Designing a minibinder for an FMN reductase-like protein

How can a small helical protein grip a surface where aromatic and aliphatic side chains lie among polar groups and exposed loop backbone? It must cover the oily parts without stranding polar atoms away from water. Here that surface belongs to an NADPH-dependent FMN reductase-like domain-containing protein.

Target sequence: MPTLSIIIGSTRPGRAGLPIATWFAERARSHGGFDVAVADLAKIDLPMMDEPKHPRLGEYAHQHTKDWSAQVAAADAFVFVTPEYNYGYTAPLKNAIDYLHAEWKHKPVGFVSYGGVAAGTRAVQQLKQVVTTLSMLPLFEAVSIPFHPQFIEDGVVQANDVMQDAATAMLDELVRVEAVARELRG

Starting binder: GDDDDDDDEFEEIMRELQELVSELDRPKQRQAAQIIFEYYVKRGPPSSAEEARELIEEVKRLLGL

Folding the sequences together gives this model.
Amino acid sequence: MPTLSIIIGSTRPGRAGLPIATWFAERARSHGGFDVAVADLAKIDLPMMDEPKHPRLGEYAHQHTKDWSAQVAAADAFVFVTPEYNYGYTAPLKNAIDYLHAEWKHKPVGFVSYGGVAAGTRAVQQLKQVVTTLSMLPLFEAVSIPFHPQFIEDGVVQANDVMQDAATAMLDELVRVEAVARELRG
Amino acid sequence: GDDDDDDDEFEEIMRELQELVSELDRPKQRQAAQIIFEYYVKRGPPSSAEEARELIEEVKRLLGL
Repeated sequence: MPTLSIIIGSTRPGRAGLPIATWFAERARSHGGFDVAVADLAKIDLPMMDEPKHPRLGEYAHQHTKDWSAQVAAADAFVFVTPEYNYGYTAPLKNAIDYLHAEWKHKPVGFVSYGGVAAGTRAVQQLKQVVTTLSMLPLFEAVSIPFHPQFIEDGVVQANDVMQDAATAMLDELVRVEAVARELRG
Repeated sequence: GDDDDDDDEFEEIMRELQELVSELDRPKQRQAAQIIFEYYVKRGPPSSAEEARELIEEVKRLLGL
């Protein structure tokens, strides 16, 4: 069973990324295509990038980097859960991506984004540029949640059939692309 | 050029839609959010002025605006 890592990109108190990622993780577990791991960057708490050598070398000095490397290396596929802050994705997510290099290579990534009318899609556009340079495989199938507070009650996403169908479509595509990407990794 | 004009119109329509929804009462805000999300799931988020126009007109129509 391949492993899907769902990375919660936001870290601020009260972040909607937590209930949204919780909903998506439950849907992913029900889907059955992956073993699901959740990587909450608020809990992982990486300092701002502090590796003295270029990550391409794979020669990490700090234990927090080695721990993060092990988590990412164990995943076969990713979902990045992110708001749009100032037309872009979050600083913690950029930082977490920048710490590593080879661990990302030839692995698919899907996007769950949220915000106002734009539903975080501009942040996703920027992320696609970033992940492509790491030889990741960004998916077309996405979950883009406009006006996300309207779907959250008492800290729980109130998912309807439309939301569940969108998640299913992305998970189905992740399974297909991961199978091909696995062959690229040998 | 024409591509620049389309991008400007797209952004203006999306800003107009953002403002429209923000000014609705709470039940209509929820209805608008649902309409928009369903559009995004079925057709993808709009990527042209034409698609943005279709979306804002659909929202207005379904809400009786």

All structures and outcomes here are computed predictions, not measurements of shape or affinity.

In the binder's first helix, M14, L17 and Q18 meet target V117, while Q18 and V21 meet target F147. Its second helix lies across target P146, F151, V162 and M163. Each mutant is made from, and compared with, the best design so far, called the template. Residues belong to the binder unless marked as the target's.

1. Problem: Consider F37L. Does it raise, lower or preserve predicted binding? Solution: It raises it, and this mutant becomes the template. In the second helix, F37 rests against target I145, P146, F151 and M163. Leucine keeps the last three and trades target I145 for V162, suggesting that a smaller, branched side chain fits this hydrophobic patch better.

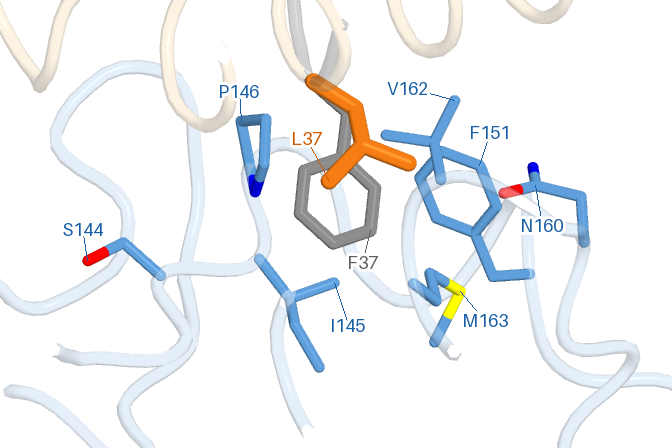
F37L near target P146, F151, V162 and M163, with the old side chain gray, the new one orange and target residues blue. Dashes in these pictures mark polar contacts in a single prediction; the text counts only contacts that most of the models share.

2. Problem: Could V21M/L37K give the binder a tighter hold? Solution: No, the predicted hold is far looser. V21 and L37 both cover hydrophobic target residues in the template, but the mutant cannot be placed reliably, so its contacts are unknown. Burying lysine's charge is a plausible cost, though the longer methionine may also contribute.

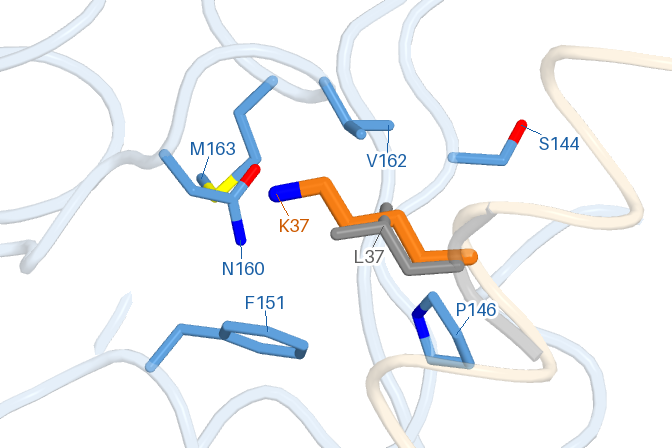
L37K, with the mutant laid onto the template's pose, near target P146, F151, V162 and M163.

3. Problem: Claim: E11L/L37F binds better than the template. Agree or disagree? Solution: Disagree; it is predicted to bind far worse. E11, in the first helix, grazes target Y87 and R122, whereas L11 finds no lasting partner. F37 regains target I145 and gives up target V162. Undoing the earlier gain probably matters, but E11L may add to the loss.

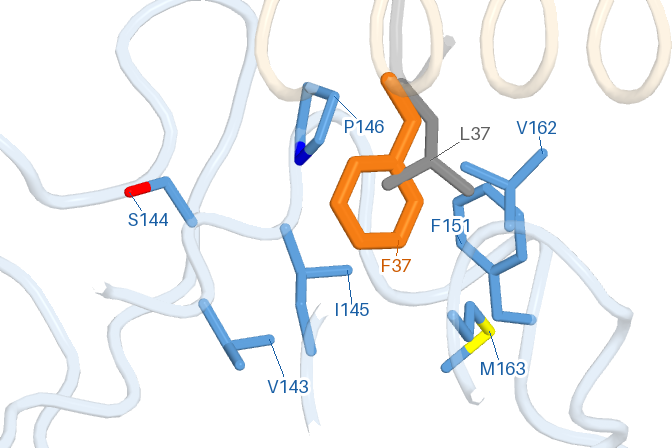
L37F near target I145, P146, F151 and M163.

4. Problem: Would L37Y/Y40F be a stronger or weaker candidate for binding? Solution: Much weaker, the prediction suggests. No dependable arrangement of the complex emerges. Tyrosine brings bulk and a hydroxyl to leucine's oily patch, while F40 lacks the hydroxyl that lets Y40 hydrogen-bond to the backbone of target V117. Either change could be responsible.

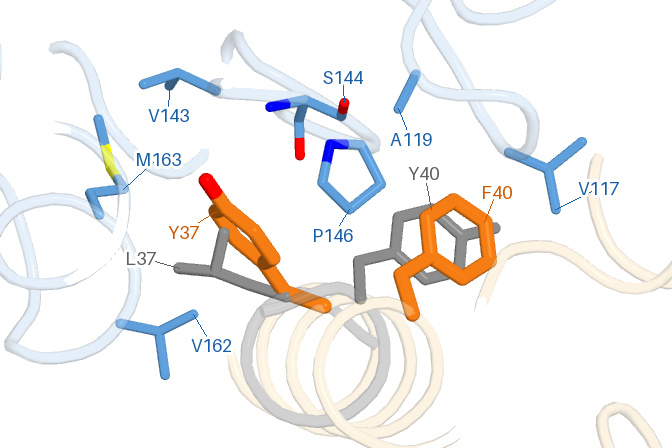
L37Y/Y40F near target V117, A119, P146 and M163.

5. Problem: How does V21A affect recognition of the target? Solution: Predicted recognition suffers greatly. Alanine still touches target F147, as valine does. Elsewhere, A33 gains that ring and Y40 loses target P146. The smaller side chain may cover the ring less fully and let the helices settle differently.

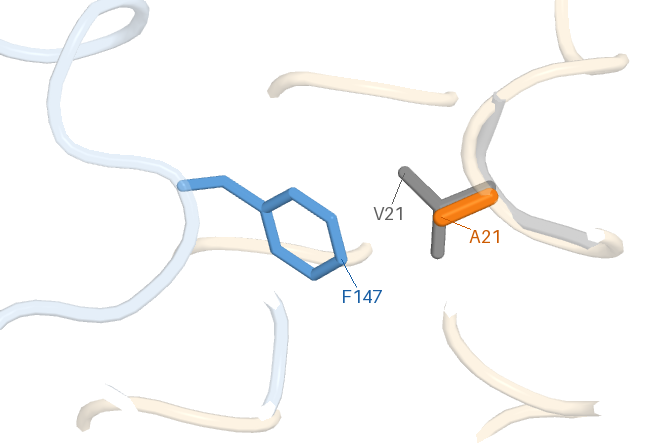
V21A beside target F147.

6. Problem: Consider E11M/R30I. Does it raise, lower or preserve predicted binding? Solution: It lowers it sharply. R30, in the second helix, hydrogen-bonds to the backbone of target Q150 and forms a salt bridge with target E153; isoleucine merely leans on target Q150. Y40 also loses target P146, and V41 loses target A166. M11 settles against target Y87, which E11 only grazes, and R26 takes over the salt bridge, but these gains apparently cannot compensate.

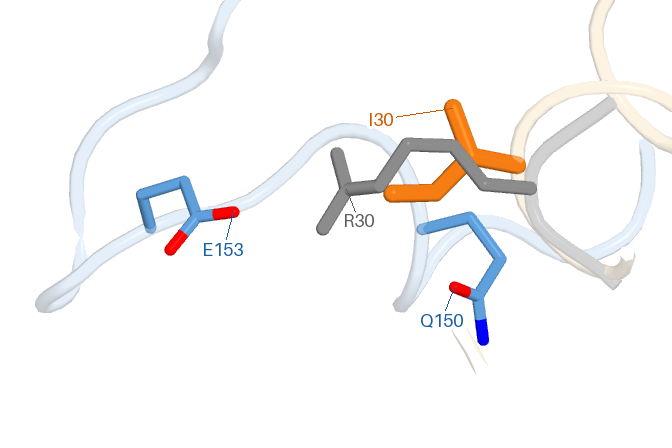
R30I beside target Q150 and E153.

7. Problem: Could Y40H/P45A tighten the binder's hold? Solution: No, the modelled hold is much looser. H40 only brushes the target, losing tyrosine's backbone hydrogen bond and its packing against target A119 and P146. L37 also loses target F151, and V41 loses target A166. In the loop, A45 keeps proline's contact with target T121, so Y40H is the likelier cause.

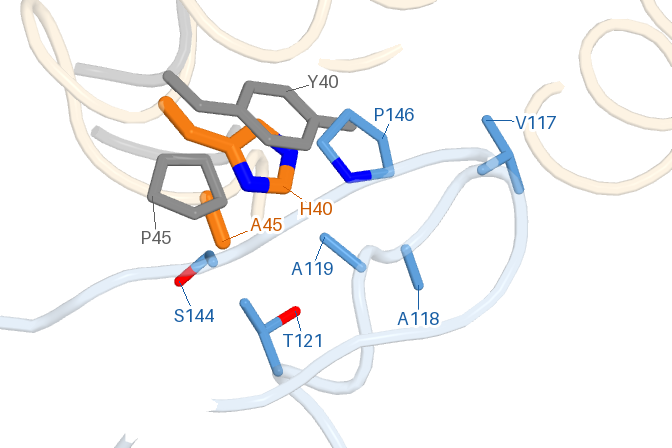
Y40H/P45A near target V117, A119, T121 and P146.

8. Problem: Claim: E38M/Y40F binds better than the template. Agree or disagree? Solution: Disagree; computed binding is far worse. M38 meets target V162 just as glutamate does. F40 keeps target A119 but loses target P146 and the hydrogen bond to target V117. Among other shifts, V41 leaves target A166. The missing hydroxyl is a reasonable suspect, though this pair does not isolate it.

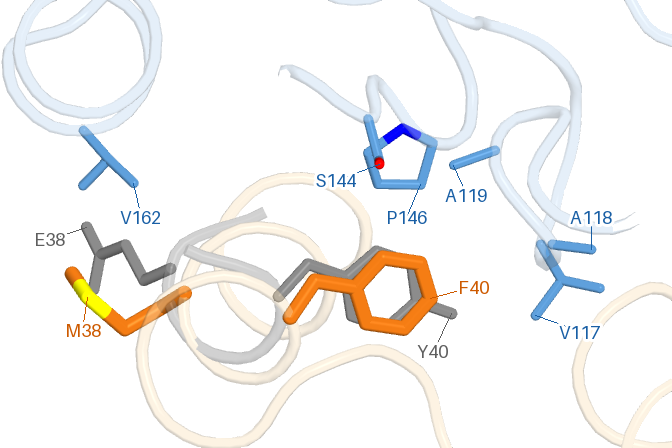
E38M/Y40F near target V117, A119, P146 and V162.

9. Problem: Would V21D be a stronger or weaker candidate for binding? Solution: Far weaker, by prediction. Aspartate stays against target F147, while Q18 loses its packing against target V117. A carboxylate probably pays heavily for shedding water beside an aromatic ring that suits nonpolar valine.

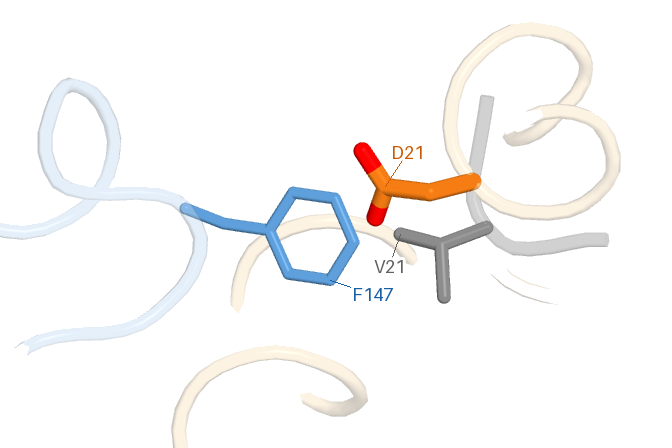
V21D beside target F147.

10. Problem: What does V21L do to recognition of the target? Solution: Modelled recognition suffers badly. Leucine retains valine's contact with target F147, but A33 loses target Q150 and Y40 loses target P146. Hydrophobicity alone seems insufficient here, and the longer side chain may nudge the second helix out of position.

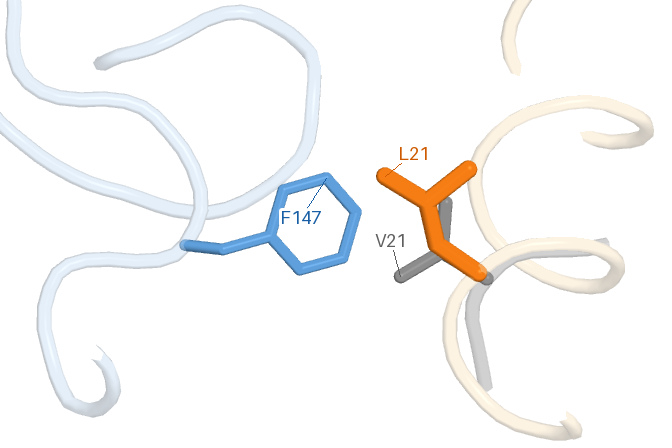
V21L beside target F147.

11. Problem: Consider L17V/V21W. Does it raise, lower or preserve predicted binding? Solution: It lowers it greatly. V17 keeps leucine's contact with target V117, and W21 reaches target Q150 as well as F147, but Q18 no longer packs against target V117. Tryptophan may be too bulky, consistent with V21L, although shortening residue 17 could also matter.

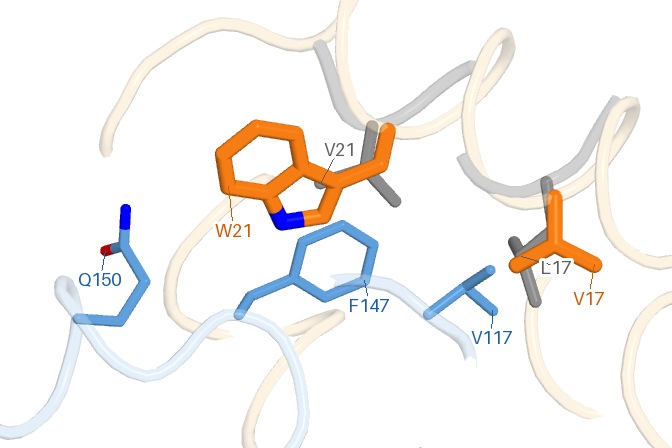
L17V/V21W near target V117, F147 and Q150.

12. Problem: Could L62E give the binder a tighter hold? Solution: No, the predicted hold stays similar, and the template is unchanged. Neither leucine nor glutamate makes a lasting target contact from this spot in the third helix, which probably explains the indifference.

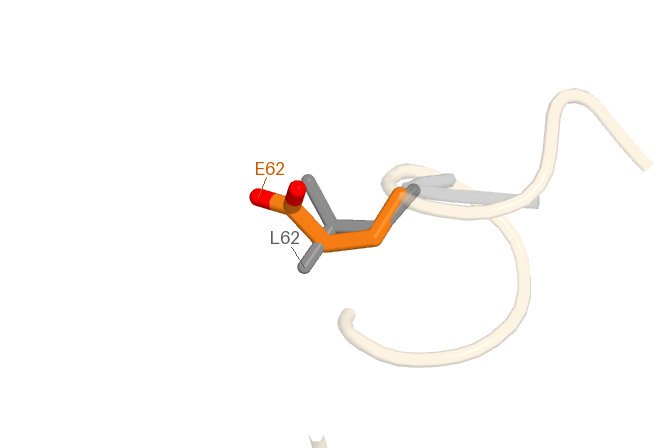
L62E, with no target residue close enough to be drawn.

13. Problem: Claim: R30K binds better than the template. Agree or disagree? Solution: Disagree; predicted binding is about equal, so the template stays. Lysine keeps the salt bridge with target E153 but drops arginine's hydrogen bond to the backbone of target Q150. Another long, positive side chain appears to be an adequate substitute.

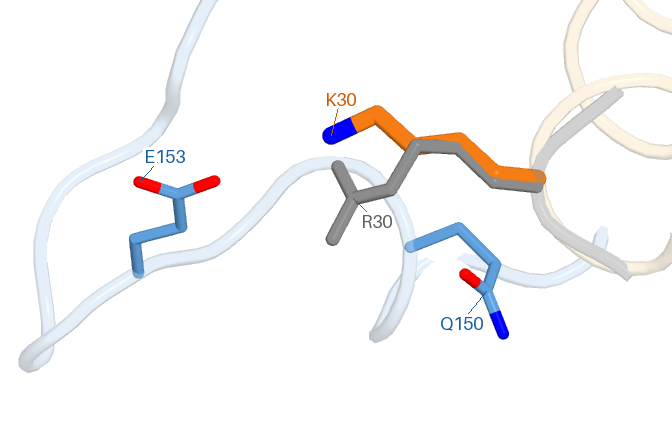
R30K beside target Q150 and E153.

14. Problem: Would R30E/E38K be a stronger or weaker candidate for binding? Solution: It is expected to be much weaker. E30 loses both of arginine's polar links and only skims target Q150. K38 hardly reaches target V162, against which E38 rests. Repulsion between E30 and target E153 is plausible, but the two charge reversals cannot be separated.

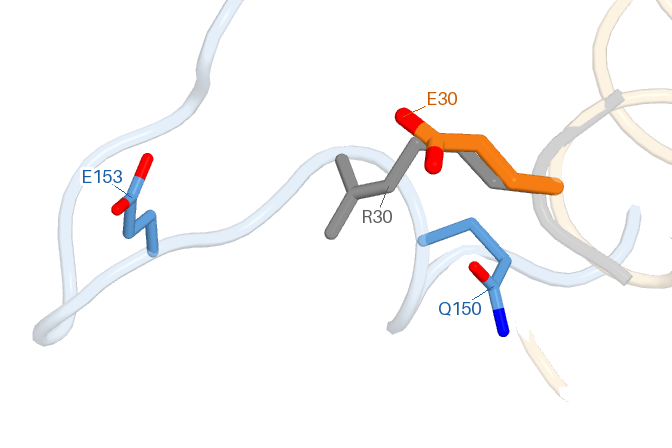
R30E beside target Q150 and E153.

15. Problem: How does R30K/Q34E affect recognition of the target? Solution: Predicted recognition improves, and both mutations join the template. K30 keeps the hydrogen bond to the backbone of target Q150 but lacks arginine's salt bridge. One helical turn along, E34 exchanges glutamine's hydrogen bond to target N160 for packing against target F151. Since R30K alone changes little, Q34E appears to supply the gain, at least alongside K30. The contacts do not make clear why.

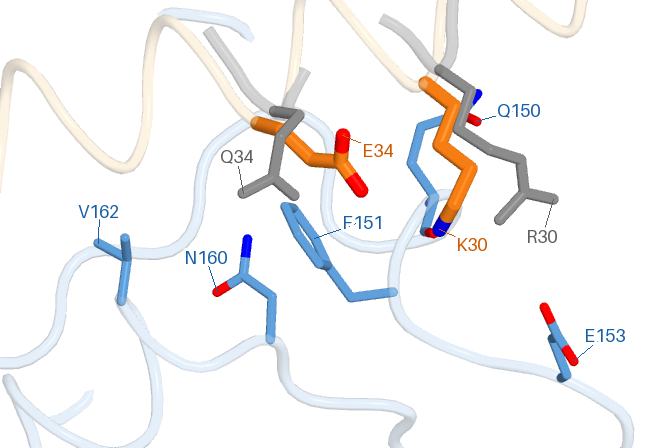
R30K/Q34E near target Q150, F151, E153 and N160.

16. Problem: Consider E38A/P45A. Does it raise, lower or preserve predicted binding? Solution: It roughly preserves it, and neither mutation is kept. A38 retains only a trace of glutamate's contact with target V162, while A45 meets target T121 as proline does. Neither original side chain seems essential.

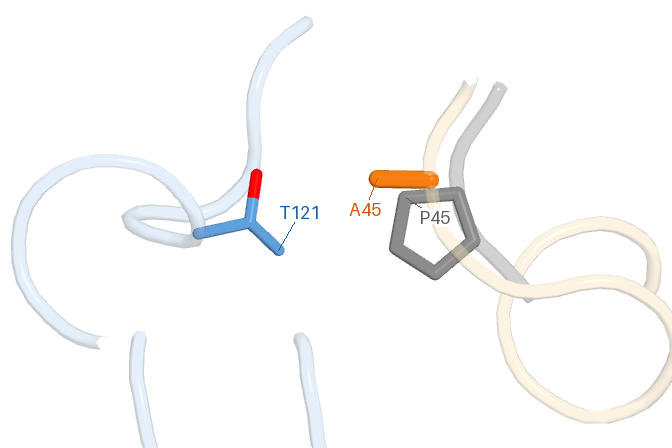
P45A beside target T121.

The best design carries R30K/Q34E/F37L. It is predicted to be far better than the start, and its interface is modelled with confidence.

Final binder: GDDDDDDDEFEEIMRELQELVSELDRPKQKQAAEIILEYYVKRGPPSSAEEARELIEEVKRLLGL

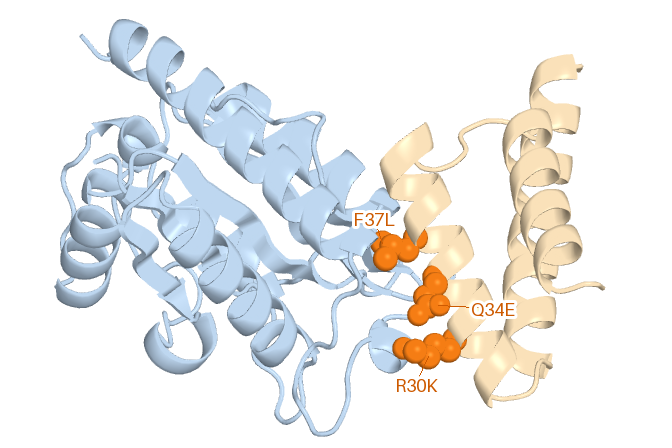
The final complex, with the target pale blue, the binder pale orange and the side chains changed by R30K/Q34E/F37L as orange spheres.

What does this target want from a binder? The predictions favor a closely fitted hydrophobic face on two helices. M14, L17 and Q18 cover target V117, while V21, A33, I36, L37 and V41 cover the patch around target P146, F147, F151 and V162. Position 21 is best served by valine, as smaller, larger and charged replacements all fare far worse. Position 37 favors leucine over phenylalanine, and lysine or tyrosine there looks risky, though each appears only in a double mutant.

Around this face, the predictions favor hydrogen bonds to the target's backbone, from Q18 and Y40 to target V117 and from residue 30 to target Q150. They support keeping tyrosine at 40 and a positive side chain at 30, best as K30 paired with E34. Losing that tyrosine or that charge is worth avoiding, although this evidence also comes from double mutants. Alanine at 38 and 45 and glutamate at 62 appear tolerated, but bring no predicted gain.